Biochemist: The target is a TipAS antibiotic-recognition domain-containing protein from an Actinomycetota bacterium, possibly just one domain of it. The binder is a nanobody, numbered sequentially along its chain.

Target: MIENPYAKEAEALWANEYRASVKRFGLLTDSQQSEAANQGEIIRDELAPLFLSGLPVDADRVQALVKAHHDWVCLFWSPTREQYIALGEMYSADPRFTEFYEVKAKGLTEFIGEAIRVWSEANL

Starting nanobody: QVQLQESGGGLVQAGGSLRLSCAASEHISDIYRAGWFRQAPGKEREFVAAINVDDGEAYYADSVKGRFTISRDNAKRTQYLQMSSLKPEDTAVYYCAAIDQRLKYRDSRSRRYWGQGTQVTVSS

This is the structural model for those sequences.
Amino acid sequence: MIENPYAKEAEALWANEYRASVKRFGLLTDSQQSEAANQGEIIRDELAPLFLSGLPVDADRVQALVKAHHDWVCLFWSPTREQYIALGEMYSADPRFTEFYEVKAKGLTEFIGEAIRVWSEANL
Amino acid sequence: QVQLQESGGGLVQAGGSLRLSCAASEHISDIYRAGWFRQAPGKEREFVAAINVDDGEAYYADSVKGRFTISRDNAKRTQYLQMSSLKPEDTAVYYCAAIDQRLKYRDSRSRRYWGQGTQVTVSS
Repeated sequence: MIENPYAKEAEALWANEYRASVKRFGLLTDSQQSEAANQGEIIRDELAPLFLSGLPVDADRVQALVKAHHDWVCLFWSPTREQYIALGEMYSADPRFTEFYEVKAKGLTEFIGEAIRVWSEANL
Repeated sequence: QVQLQESGGGLVQAGGSLRLSCAASEHISDIYRAGWFRQAPGKEREFVAAINVDDGEAYYADSVKGRFTISRDNAKRTQYLQMSSLKPEDTAVYYCAAIDQRLKYRDSRSRRYWGQGTQVTVSS
């Protein structure tokens, strides 16, 4: 039986930067937090119908949304290729992020994680 | 070769109802999701509703939520879209879709099966 090695590896490798990002988000004003959360919701809400339509992670429209997600993340920290891949994998490991995506579609969390890996390998 | 065939389209007054049906010409193994999409003239095809085959969980575009209901009879391999409170902006060609399980990740050969479409026209 093989555990999900990406979730454990991401936690071990990037936990401090991940926690720092969460802490910085918590220090933002209510208005800044609302704007940041709104962009994440926009990206999720646009991604869900593409996933539900059966597009693969490497489809152009999916990859464009990952670029938007990366631009959004870069407002808070500048991840390397491996750090961004690990961030995507952490979404499946942390119920707060899993629930954020799964409310729109079961399986969307794994989908965006794989889409992030594809985009990172091609662009970072 | 699998073909999906829609039926139930037509002309209806605003506020009215229609029920669309879609049946496969033969068994499609490994179907993960069934769905309905629509395309109005001059617009891109858009997501309307989807239902997961394994647990029956349904998803809807915001524009139809509360007015449309998707369902599926797995024994008959038939999906339905019950449309109520129809509006002129619901006018479109409606397509049913079936999505192979392999579409979940990077499989660029993932298969989506589409119907030929059925016209729904809602007069004001």

Where does it sit?

Structural biologist: Over the target's helical Phe51, Leu52 and Ser53, the loop that follows, and a second stretch running from Lys104 into a helix bearing Glu110 and Arg117. Every structure and outcome here is computed, with nothing measured.

Biochemist: The first round is R33K. The binder's Arg33, in CDR1, lies against the target's Phe51 and Leu52.

Structural biologist: It is predicted to be harmful, and no reliable pose emerges. Lysine keeps the charge, so arginine's broad, flat tip may be what covers that hydrophobic pair.

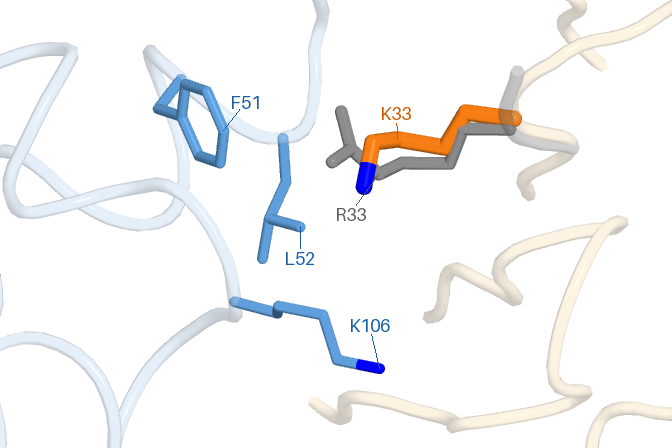
R33K near the target's Phe51 and Leu52, with the old side chain gray, the new one orange and target residues blue. Throughout, dashed lines are the polar contacts of just the one model drawn; the text goes by what most predictions agree on, which may be fewer bonds.

Biochemist: What about A50M/K104D? The binder's Ala50, in CDR2, grazes the target's Leu52, while its Lys104, in CDR3, has no regular partner.

Structural biologist: The pair scores below the start, with no dependable placement. Methionine might crowd Leu52, but the charge reversal could equally be responsible.

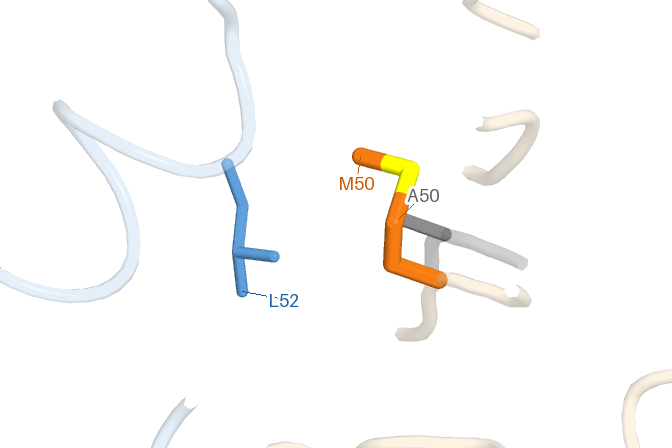
A50M beside the target's Leu52.

Biochemist: Next is Y32N/L103V. CDR1's Tyr32 brushes the target's Phe51 and Lys106, and CDR3's Leu103 makes no lasting contact.

Structural biologist: This scores far above the start and becomes the current lead. The pose shifts: Val103 meets the target's Glu110, Phe111 and Glu114, and the binder's Gln101 reaches Phe51 and hydrogen-bonds to the Gly54 backbone. Asn32 sits clear. The smaller side chains may let CDR3 settle closer, though neither can be credited alone.

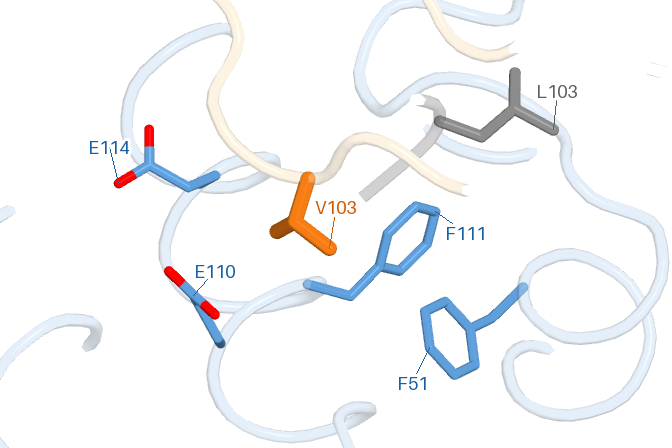
L103V with the target's Glu110, Phe111 and Glu114.

Biochemist: And S110Q? Ser110 in CDR3 only skims the target's Gly54.

Structural biologist: It falls below the current lead. Glutamine reaches the target's Pro56, but the binder loses Gln101's hydrogen bond to Gly54 and Arg112's contact with Leu55. A longer side chain may nudge CDR3 off this loop.

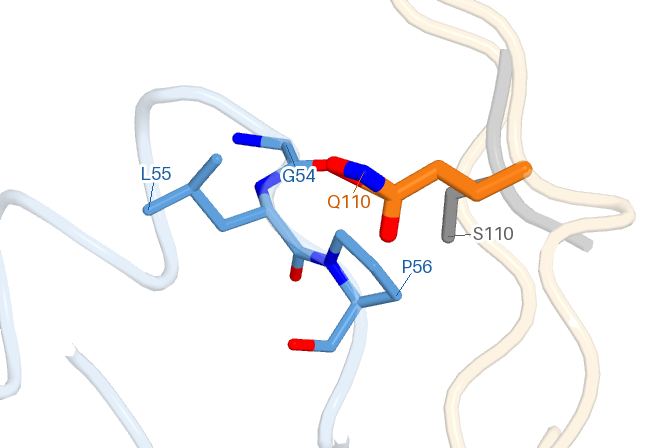
S110Q by the target's Gly54, Leu55 and Pro56.

Biochemist: Then Y59Q/V103L. CDR2's Tyr59 rests on the target's Leu52, Lys104 and Ala105 and hydrogen-bonds to the Lys106 backbone. Val103 touches Glu110, Phe111 and Glu114.

Structural biologist: Together they are predicted to be very harmful, leaving the pose uncertain. Losing the aromatic ring and restoring the longer leucine could each disturb the fit.

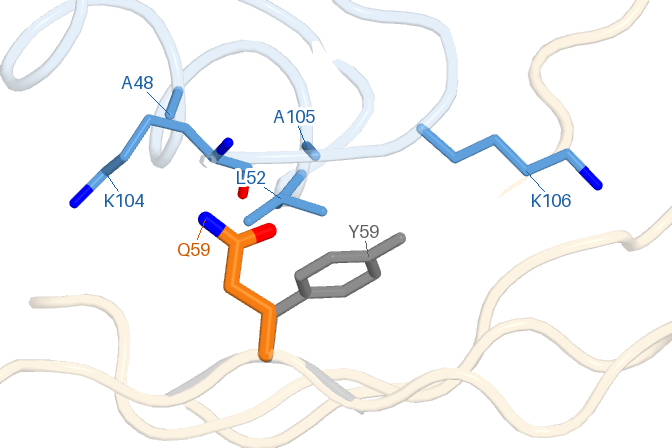
Y59Q among the target's Leu52, Lys104, Ala105 and Lys106.

Biochemist: Y59H/R106Y changes that same tyrosine, along with CDR3's Arg106, which has no consistent contact in the current lead.

Structural biologist: That scores below the lead. His59 keeps the target's Leu52 and Ala105 but hydrogen-bonds to the backbone of Lys104 instead of Lys106, while the binder's Tyr106 finds no partner. Histidine may be too short for the original bond, though the second substitution clouds that reading.

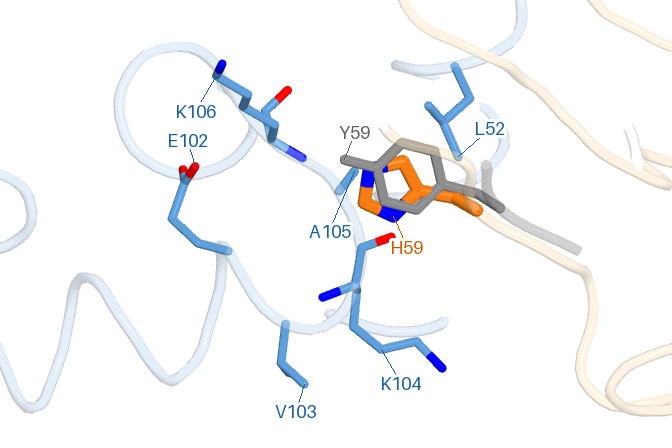
Y59H with the target's Leu52 and Lys104 to Lys106.

Biochemist: How does I99T fare? Ile99 in CDR3 leans on the target's Ser53.

Structural biologist: Far below the lead, without a trustworthy pose. That modest contact hardly explains so large a drop. Isoleucine's hydrophobic bulk may also support the shape of CDR3.

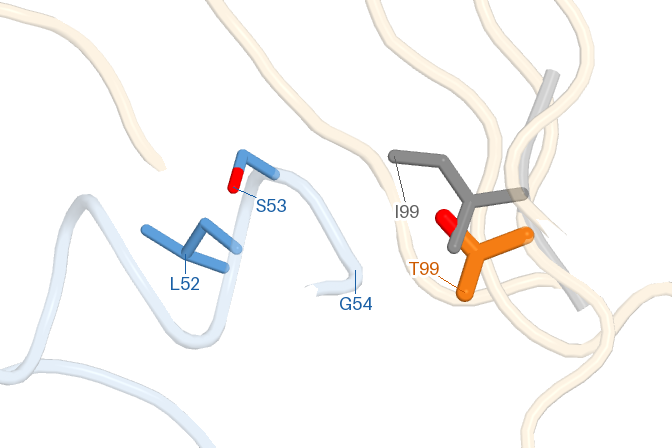
I99T near the target's Leu52, Ser53 and Gly54.

Biochemist: Now R33Y/R109W. Arg33 covers the target's Phe51 and Leu52 and, in this lead, hydrogen-bonds to the Phe51 backbone. CDR3's Arg109 has no stable contact.

Structural biologist: The combination is predicted to be strongly harmful, and the nanobody cannot be placed reliably. A rigid tyrosine may miss that backbone bond, but the tryptophan could contribute too.

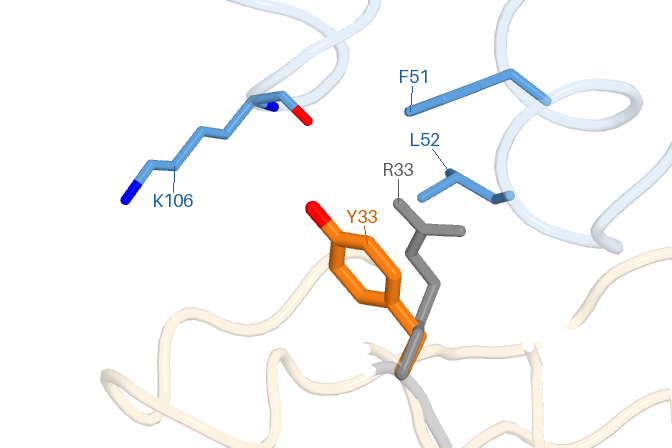
R33Y beside the target's Phe51, Leu52 and Lys106.

Biochemist: What of D55Q/I99V? Asp55 in CDR2 forms a salt bridge with the target's Lys106, and Ile99 touches Ser53.

Structural biologist: They score far below the lead, again with no settled pose. Glutamine gives up the negative charge and valine trims the side chain at 99. Either loss could matter.

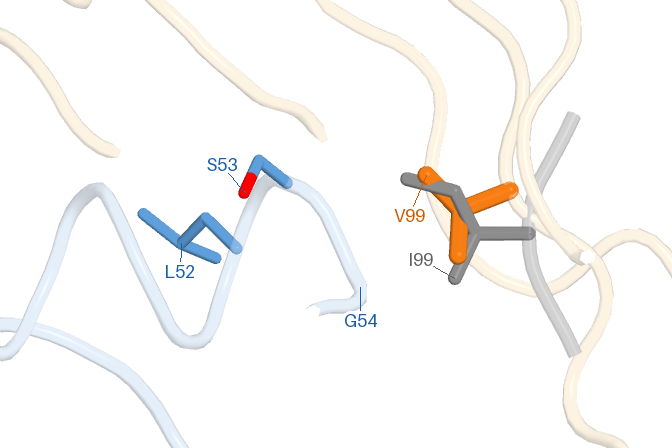
I99V near the target's Leu52, Ser53 and Gly54.

Biochemist: V103I enlarges the binder's valine against the target's Glu110, Phe111 and Glu114.

Structural biologist: It is predicted to be harmless, with no real gain, so valine stays. Ile103 retains only Phe111, which suggests that a branched hydrophobic group against this ring is enough.

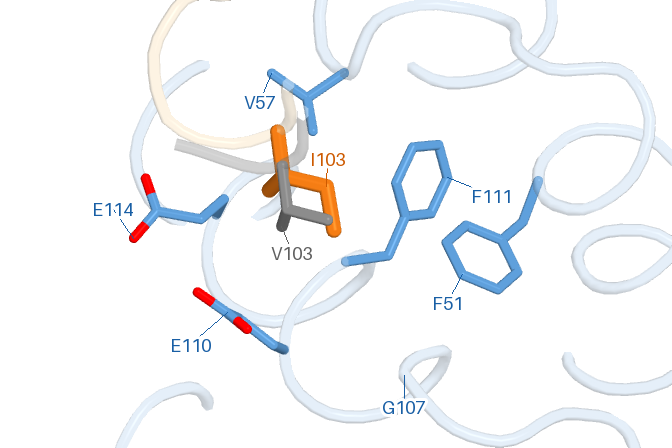
V103I facing the target's Glu110, Phe111 and Glu114.

Biochemist: R33L replaces the binder's arginine that lies on the target's Phe51 and Leu52 and bonds to the Phe51 backbone.

Structural biologist: The result is far below the lead. Leucine keeps Leu52 but loses Phe51, and several CDR3 contacts slip. Hydrophobicity alone seems insufficient here, since leucine lacks both the reach and a hydrogen-bond donor.

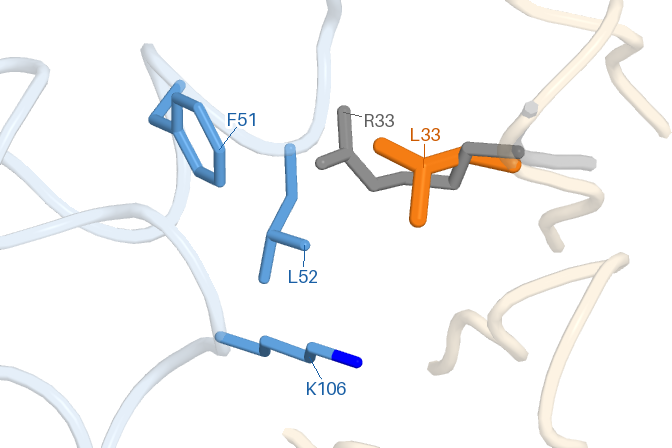
R33L with the target's Phe51 and Leu52.

Biochemist: And S108R? Ser108 in CDR3 has no persistent contact with the target.

Structural biologist: That is predicted to be helpful and joins the current lead. Arg108 lies against the target's Val57. The binder's Lys104 now meets Glu110 and its Ser110 hydrogen-bonds to the Gly54 backbone, although some other CDR3 contacts go. The long side chain probably spans a gap serine cannot.

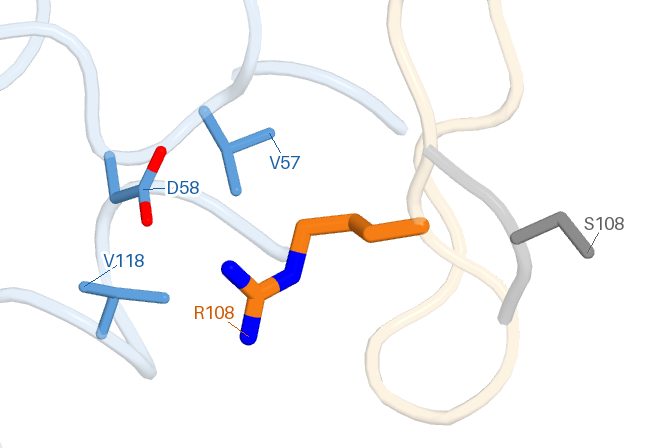
S108R near the target's Val57, Asp58 and Val118.

Biochemist: Next comes Y105R. CDR3's Tyr105 rests against the target's Arg117 and makes a backbone hydrogen bond with Glu114.

Structural biologist: It scores level with the lead and is not kept. Arg105 forms a salt bridge with the target's Glu121 but sits near the positive Arg117 and loses the Glu114 bond. These effects may cancel.

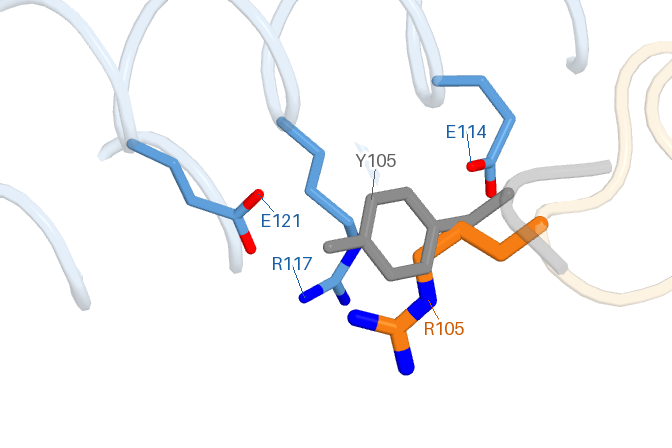
Y105R with the target's Glu114, Arg117 and Glu121.

Biochemist: What about Y59W alone? The binder's tyrosine still contacts the target's Leu52, Lys104 and Ala105 and bonds to the Lys106 backbone.

Structural biologist: A large drop: it is predicted to be very harmful. Tryptophan touches Leu52, Ala105 and Lys106, but the hydrogen bond disappears and Arg108 leaves the target's Val57. Tyrosine's size and hydroxyl seem to suit this spot better than a larger ring does.

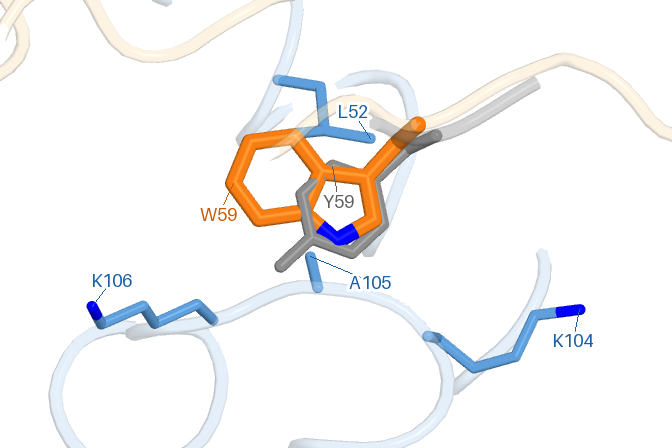
Y59W among the target's Leu52, Lys104, Ala105 and Lys106.

Biochemist: Now R33K/N52F. Arg33 has its contacts with the target's Phe51 and Leu52, including the backbone bond, while CDR2's Asn52 just brushes Lys106.

Structural biologist: The pair scores above the current lead, and both substitutions are kept. Lys33 retains only the hydrogen bond to the Phe51 backbone, while the binder's Phe52 nestles against Phe51, Leu52 and Lys106. R33K alone is harmful in the starting design, so the ring may take over arginine's packing role. The background differs too, however, and N52F is not tested separately.

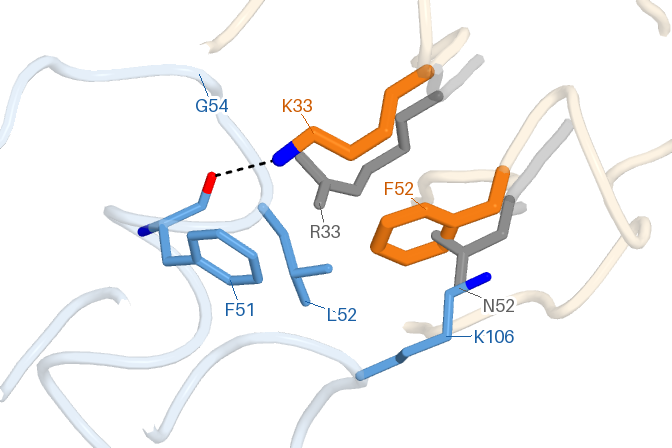
R33K/N52F with the target's Phe51, Leu52 and Lys106.

Biochemist: Then R108Q. In this lead, the binder's Arg108 touches the target's Val57, forms a salt bridge with Glu114 and lies close to Arg117.

Structural biologist: It is predicted to be harmless but no better, so arginine remains. Glutamine only grazes Val57 and Val118. Losing the salt bridge may be offset by less repulsion from Arg117.

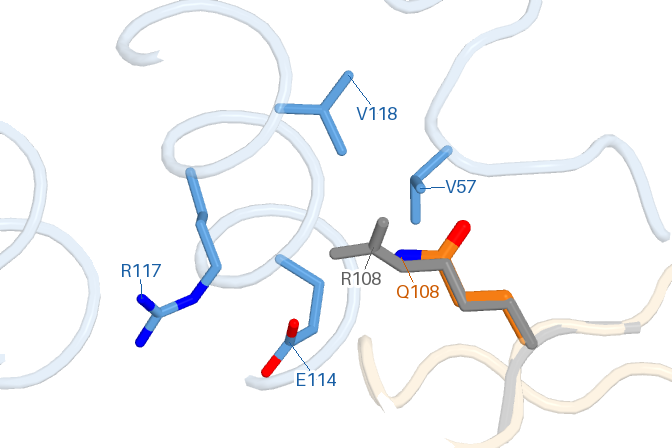
R108Q near the target's Val57, Glu114, Arg117 and Val118.

Biochemist: K33N/R108Y changes that same arginine, plus the binder's lysine that bonds to the target's Phe51 backbone.

Structural biologist: This lands far below the lead, with no convincing pose. Asparagine may be too short to make the bond, or tyrosine too rigid beside the target's Val57. The two cannot be separated.

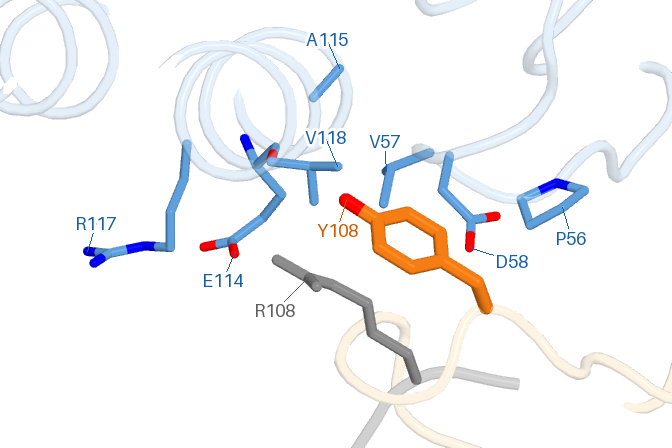
R108Y by the target's Val57, Glu114 and Arg117.

Biochemist: And Y105F? The binder's Tyr105 still has the target's Arg117 alongside and its backbone bond with Glu114.

Structural biologist: It scores about the same as the lead, and tyrosine stays. Phenylalanine touches Glu114 and Arg117 only lightly, so those contacts appear to contribute little.

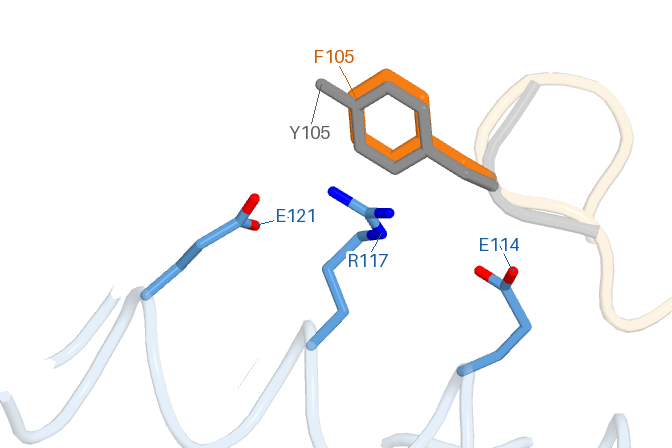
Y105F with the target's Glu114, Arg117 and Glu121.

Biochemist: Which design comes out best overall?

Structural biologist: The one carrying Y32N/R33K/N52F/L103V/S108R. It scores far above the start, and its interface is predicted with confidence.

Final nanobody: QVQLQESGGGLVQAGGSLRLSCAASEHISDINKAGWFRQAPGKEREFVAAIFVDDGEAYYADSVKGRFTISRDNAKRTQYLQMSSLKPEDTAVYYCAAIDQRVKYRDRRSRRYWGQGTQVTVSS

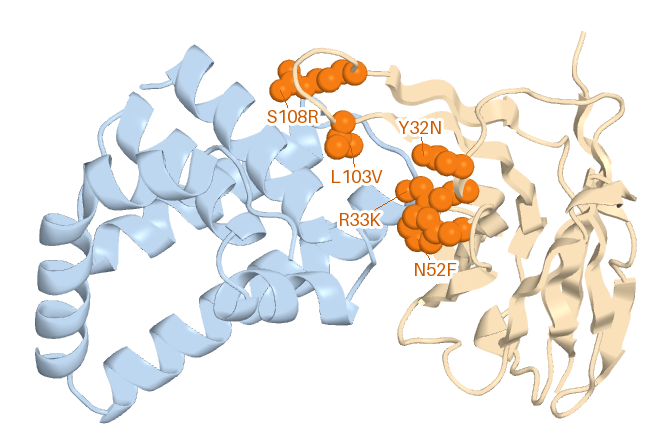
The final complex, with the target pale blue, the binder pale orange and side chains that differ from the start as orange spheres.

Biochemist: So what does this target want from a binder?

Structural biologist: The predictions favor covering the target's Phe51 and Leu52 while hydrogen-bonding to nearby backbone. On the binder, that means a long donor at 33, with lysine favored alongside phenylalanine at 52, and tyrosine at 59 reaching the Lys106 backbone. The binder's Asp54 and Asp55 pair with that lysine's charge, and its framework Phe37 and Phe47 rest on Ser53 and Leu52, respectively.

In CDR3, they favor isoleucine at 99, valine or isoleucine at 103 against the target's Phe111, and a long, flexible arginine or glutamine at 108 near Val57. Position 105 accepts tyrosine, phenylalanine or arginine. The substitutions to avoid are leucine at 33, tryptophan at 59, threonine at 99 and glutamine in place of the small serine at 110.